Side-chain changes in a minibinder against a Kehishuvirus phosphoribosyltransferase

Target, orotate/hypoxanthine phosphoribosyltransferase from Kehishuvirus: MTLNEKIGVILKQHKEGEEFFNALDFMIKGDRSILEDFLSFFMNDAGKKLNLGDTGLIVSGGFGNAIMTMYGDRLTETFKEVIVTNGGIRLGNEALIFKDKLLCRNWIFIDDSYYLGRTRAGISVALRKIRPDASIFETYVIYDGSMGRADKVKSMYRYNR

Starting minibinder, 71 residues: MKIKITHEKLKKKLEEKGYDVEILDENEPPELELDEDEGEITITVLEEDGVLHVVVEQGDELYVFPFELKN

Computed backbone of the complex, before any changes:
Amino acid sequence: MTLNEKIGVILKQHKEGEEFFNALDFMIKGDRSILEDFLSFFMNDAGKKLNLGDTGLIVSGGFGNAIMTMYGDRLTETFKEVIVTNGGIRLGNEALIFKDKLLCRNWIFIDDSYYLGRTRAGISVALRKIRPDASIFETYVIYDGSMGRADKVKSMYRYNR
Amino acid sequence: MKIKITHEKLKKKLEEKGYDVEILDENEPPELELDEDEGEITITVLEEDGVLHVVVEQGDELYVFPFELKN
């Protein structure tokens, strides 16, 4: 069953809203083949555009912890720098990049989903605070809920309704 | 000195600067009360994808207020 077919099943069971996003999150975290497909997706696409050995990878907290637990060795061998942010950046929790300097100008941000762009915006500001010429070159997510308005966001699934 | 930062106050300041915006999420962040004596407060405006993000920072804390840009 493809990712689109799996998402289609969840959409038939739930309206888009909290229950839909909870079911999507549970499916993604419980299905290692989805995560492996996601790694292939973003690394193949980014590798066409950037030298990954000169590129930073930054991942959102909880999703980042899962990714690094399963694939950390592969990612740290591929990217020049890998940062996992502290979760809860938008809620006044410590949004910490615990570094005095960054080695990379170009960054890839990955996350499980994208909606209003809060996490990306916060990460952009946090990176530039350390290194003013740092930027997020591209964002990769499994599920894009921005309803087609996002630029420089690539997804395995995009909600078009 | 303590200052209060709310979605409505930020909307007003954006409108004074010529932006036509609406609040996208009135529940998050909640109303902030920040103490100027605890460090410099930095406010950055970042527009991406029709969303205008007001990023408020103090020390190790960062809050993002999203607004729909109505243009």

The site centred on a target helix where small A121 and G122 and nonpolar V125 lay among positively charged R118, R120 and K129. Target loops bearing L91, L116 and R149 to D151 flanked it. The binder covered this surface with strands 4 to 6 and nearby loops. All structures and binding effects described here were computed, not measured.

1. The P66L mutant, set against the starting design as first incumbent, was predicted to be a far weaker binder. On strand 6, P66 had rested against target L116 and R118, whereas leucine left no reliable binding pose. The longer, branched side chain may have lacked room there.

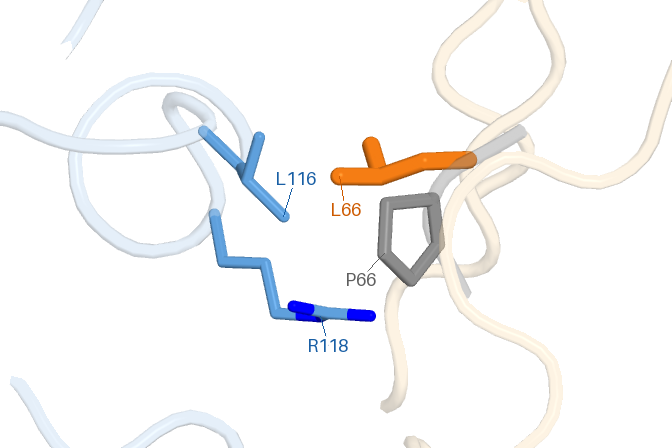
P66L beside target L116 and R118, with the old side chain gray, the new one orange and target residues blue. Only one of the repeated predictions is pictured each time, with dashes for its possible hydrogen bonds; the text follows the consensus of the predictions, so the two can differ.

2. With D25V, T44I, D49R and L62A, the modelled grip was far looser than the incumbent's. The aspartates had formed salt bridges with target R118 and R120, while T44 met target V125 and L62 met target G122. The mutant could not be placed confidently. Removing two acids from a basic site plausibly hurt, but no substitution was isolated.

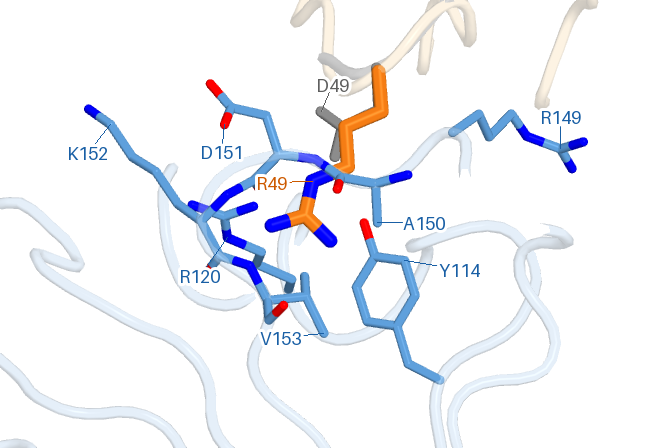
D49R, overlaid on the earlier pose, near target R120, R149 and D151.

3. For L24A, the computed verdict was beneficial, and this mutant became the incumbent. Leucine and alanine at this loop position both touched target L116, so the contacts did not explain the gain.

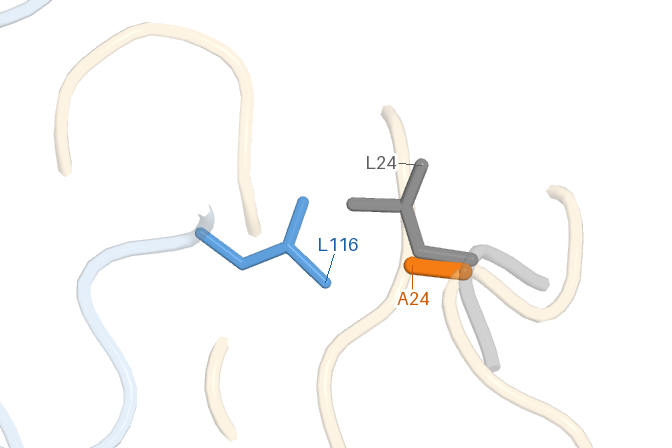
L24A beside target L116.

4. Together, H53S, Y63H, V64H and E68V sharply decreased predicted affinity. H53, on strand 5, had hydrogen-bonded to the backbone of target L116 and G117. On strand 6, V64 had made a backbone hydrogen bond to target R118 and E68 a salt bridge to target R149, while Y63 had no lasting partner. No dependable pose emerged, perhaps because several contacts were disturbed at once.

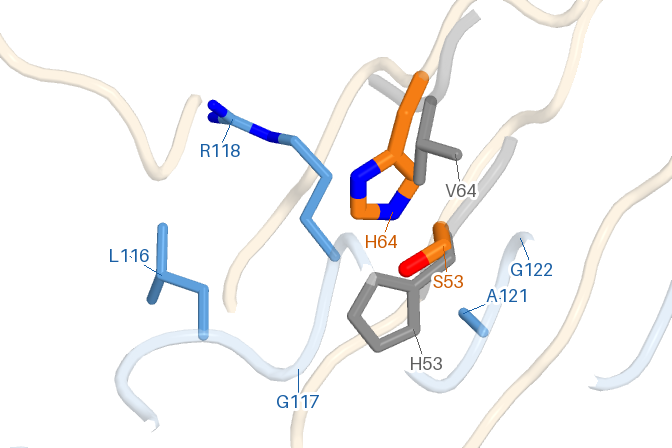
V64H and H53S, overlaid on the earlier pose, near target L116, G117 and R118.

5. The E48W mutant was expected to bind less strongly than the incumbent. On strand 4, tryptophan traded a salt bridge with target R120 for packing against target R120, A121 and S124. Binder L46 gained contact with target V125, but binder V64 lost its backbone hydrogen bond. The added packing apparently did not repay the lost polar interactions.

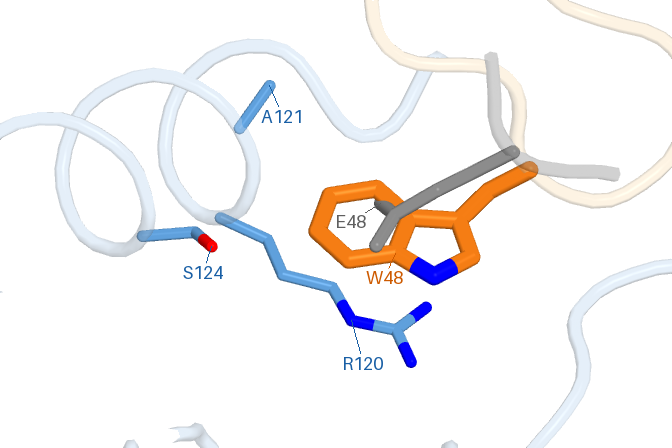
E48W beside target R120, A121 and S124.

6. The mutant carrying D49N and L62E was a far weaker predicted binder than the incumbent. From its loop, D49 had paired with target R120 and hydrogen-bonded to the backbone of target D151, while L62 on strand 6 had covered target G122. Either removing the first charge or adding the second could explain why no convincing complex formed.

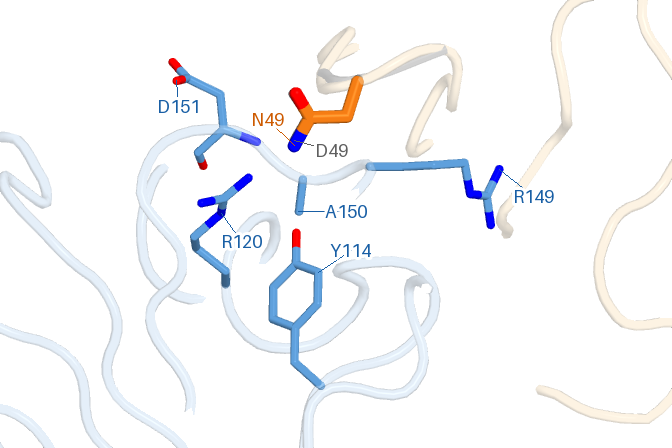
D49N, overlaid on the earlier pose, near target R120, A150 and D151.

7. With L62E alone, the modelled grip was far looser than the incumbent's, again without a settled pose. Target G122 has no side chain, and the flat patch it leaves probably suited leucine better than a carboxylate, which is costly to strip of water. This substitution could account for the previous result, leaving the effect of D49N unknown.

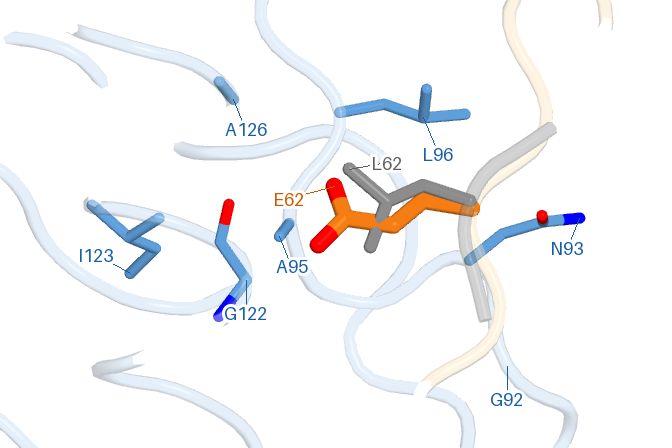
L62E, overlaid on the earlier pose, near target L96, G122 and A126.

8. For V51I with H53V, both on strand 5, the computed verdict was detrimental. The binder adopted a different pose, in which I51 met target R118 and A121, whereas V51 had only grazed target L116. V53 lay against target A121, G122 and V125, without histidine's hydrogen bonds to the target backbone. Those bonds may have helped to position the strand.

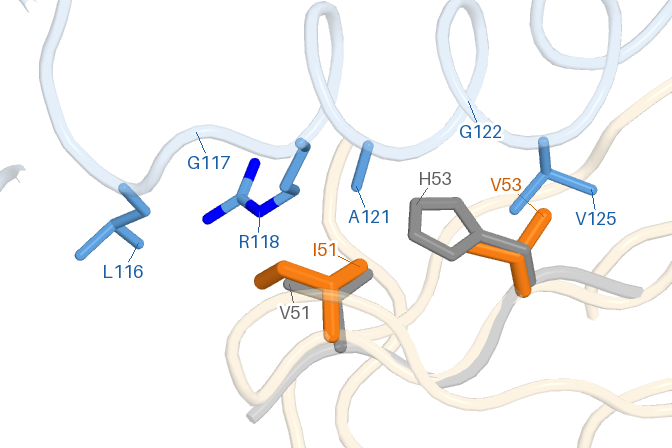
H53V and V51I near target L116, R118 and A121, with the old binder overlaid on the new pose.

9. The E28F and E57D substitutions increased predicted affinity, and both were carried forward. Loop residue 28 kept its backbone hydrogen bond to target R118, and its new ring reached target R90 and L91. On strand 5, D57 preserved the salt bridge to target K129. Binder L62 gained contact with target L96, while binder V64 lost its backbone hydrogen bond. Aromatic packing was a plausible contributor, though neither substitution was tested alone.

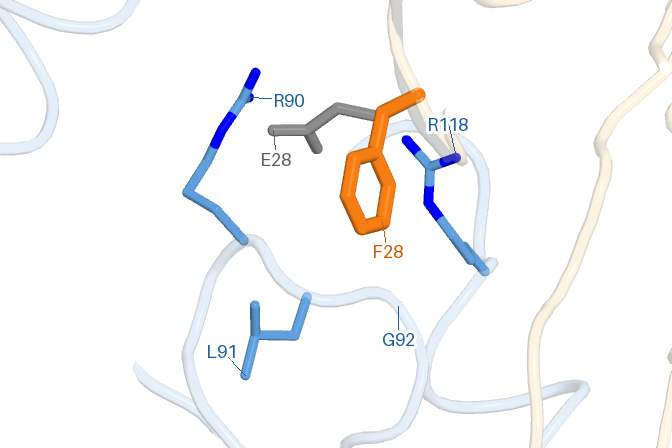
E28F beside target R90, L91 and R118.

10. The E48L mutant was expected to bind far less strongly than the incumbent. Leucine could not replace the salt bridge to target R120, and no trustworthy pose remained. As with tryptophan, simply exchanging this acid for a hydrophobic group seemed to leave the loss uncompensated.

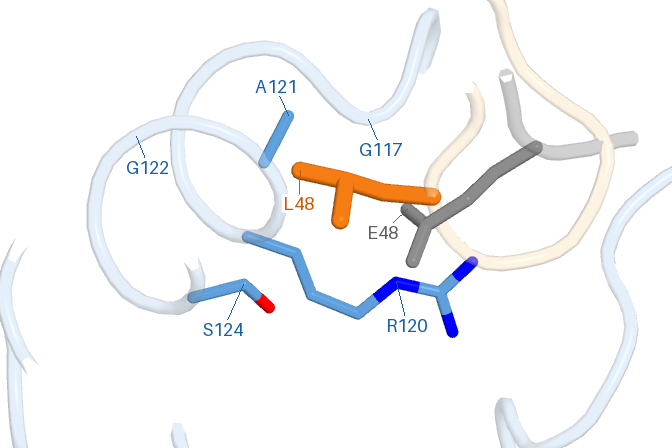
E48L, overlaid on the earlier pose, near target R120, A121 and S124.

11. The mutant combining E48T, D49M, P66A and E68L was a stronger predicted binder and became the incumbent. It gave up the salt bridges to target R120 and R149. T48 made only glancing contact, but M49 lay along target R149, A150 and D151, and L68 leaned on target R149. A66 kept proline's partners. Binder V51, V55 and L62 gained contacts with target R149, A121 and G122, respectively. Arginine offers a hydrocarbon stem as well as a charge, so packing around target R149 may have compensated, though credit belonged to the whole set.

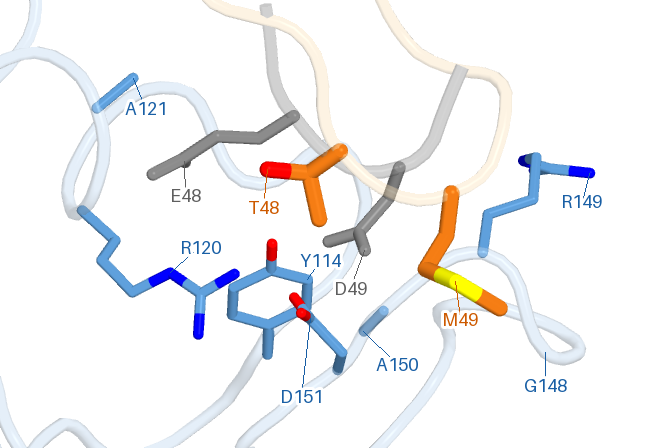
D49M and E48T beside target R120, R149, A150 and D151.

12. With F28E, M49D, D57E and A66P, all returns to starting residues, the modelled grip was far looser than the incumbent's. E28 still touched target L91 but lost the ring's packing on target G92 and R118. D49 regained its hydrogen bond to the backbone of target D151 while placing like charges together. Positions 57 and 66 kept their partners. Binder T48 gained a hydrogen bond to target R120, but binder V51 and H53 lost some packing. Thinner packing and charge repulsion may both have contributed.

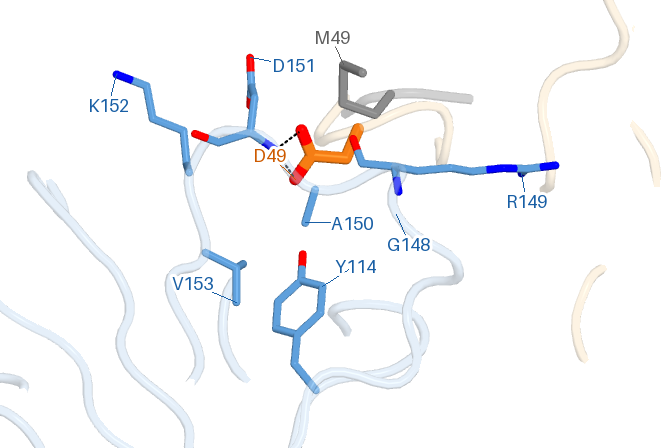
M49D beside target R149, A150 and D151.

13. For H53R, the computed verdict was strongly detrimental. Histidine had hydrogen-bonded to the backbone of target L116 and nestled against target G117, R118 and A121, whereas arginine made no persistent contact. Although it can donate hydrogen bonds, it was probably the wrong length and shape for this close fit.

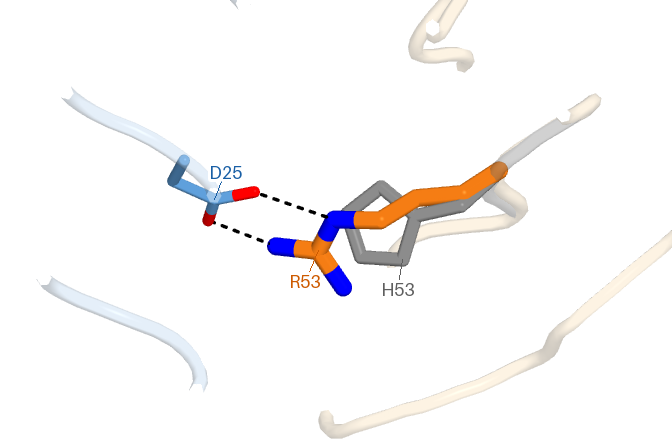
H53R with the target's D25, the old binder overlaid on the new pose.

14. The A24M substitution left predicted affinity about unchanged, so alanine stayed. Methionine also touched target L116. Binder T48 gained packing on target A150, while binder F28 and D57 lost packing on target L91 and K129. Tolerance of this long side chain argued against small size alone as the reason for alanine's earlier gain.

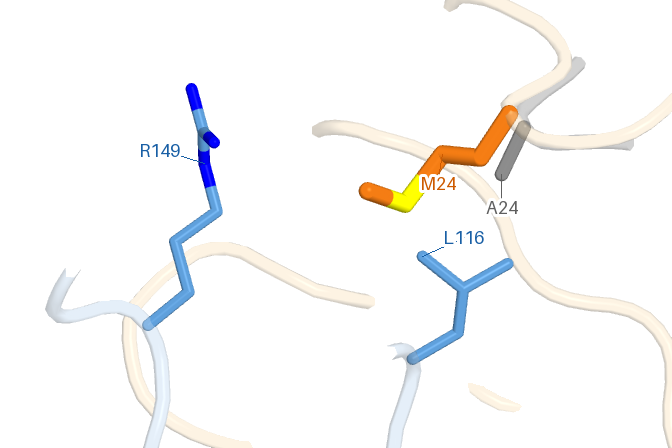
A24M with target L116 and R149.

15. The mutant with P30K and Y63I was expected to bind about as strongly as the incumbent and was not kept. Loop residue 30 lost its contact with target L91. Y63 had lain against target L91 and G92, while isoleucine merely brushed target R90 and N93. Binder L62 reached target A126, but binder D25 lost its salt bridge and D57 its packing on target K129. These losses were apparently minor or offset.

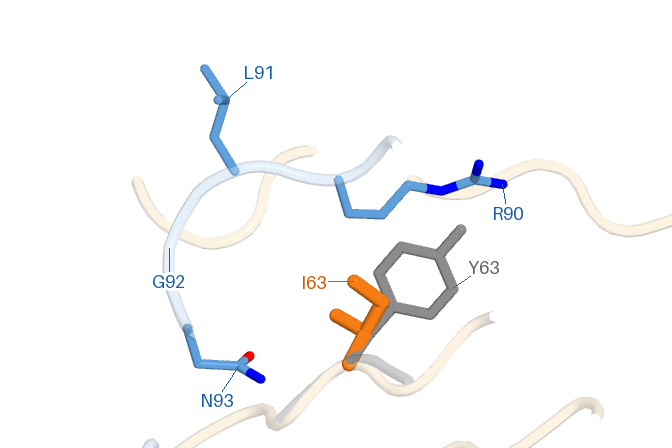
Y63I beside target R90, L91, G92 and N93.

16. The P29Y, T48K, H53V and G59D mutant was a far weaker predicted binder than the incumbent and had no well-defined pose. Binder P29, T48 and G59 had only skimmed the target, whereas H53 had been closely engaged. Losing its hydrogen bond was one likely cause and placing lysine near target R120 another, but their effects could not be separated.

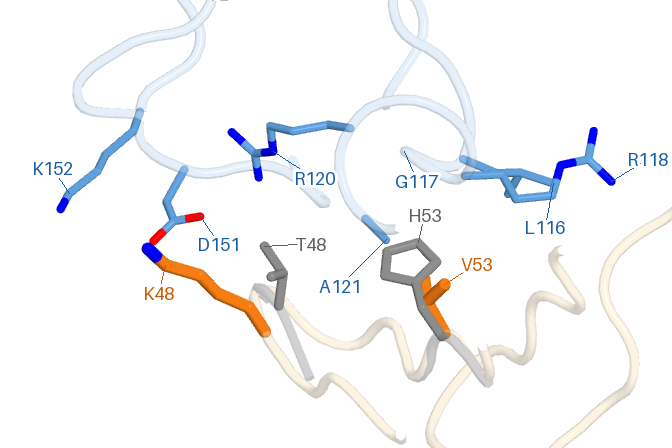
H53V and T48K, overlaid on the earlier pose, near target L116, R120 and A121.

17. With E61Y, the modelled grip was about as tight as the incumbent's, and glutamate was retained. This strand 6 residue had scarcely reached target L96, and tyrosine only grazed target N93 and L96. A ring at the rim apparently buried too little surface to matter.

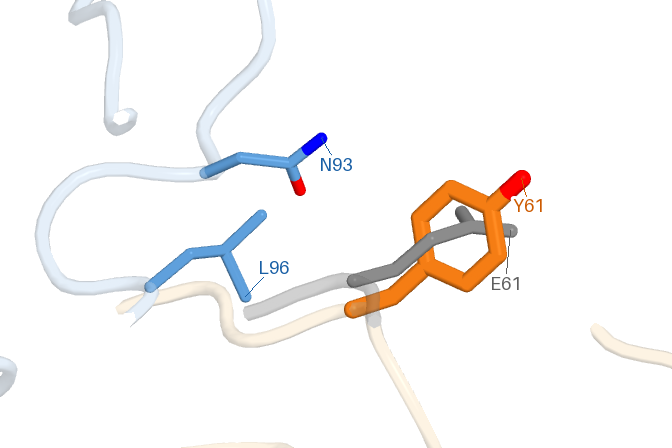
E61Y beside target N93 and L96.

The best design overall was mutant 11, carrying L24A, E28F, E48T, D49M, E57D, P66A and E68L. It was predicted to bind far better than the starting design, with a confidently modelled interface.

Final sequence: MKIKITHEKLKKKLEEKGYDVEIADENFPPELELDEDEGEITITVLETMGVLHVVVDQGDELYVFAFLLKN

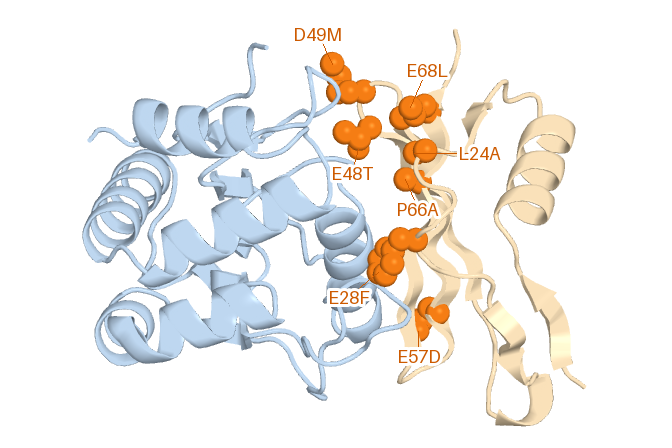
The final complex, with the target pale blue, the binder pale orange and side chains that differ from the start as orange spheres.

The predictions favored a binder with histidine at 53, hydrogen-bonded to the backbone of target L116, and leucine at 62 over target G122. Around them, uncharged binder T44, L46 and V55 covered target A121 and V125, while V64 and a compact residue at 66 met target R118. The best design also placed acids at 25 and 57 opposite target R118 and K129, an aromatic ring at 28 beside target L91, and nonpolar residues at 49 and 68 around target R149, although the ring and the nonpolar pair were supported only in combinations. Alanine or methionine suited position 24, and positions 30, 61 and 63 tolerated change. The predictions argued against replacing H53, putting an acid at 62 or leucine at 66, and swapping E48 for a large hydrophobic residue on its own.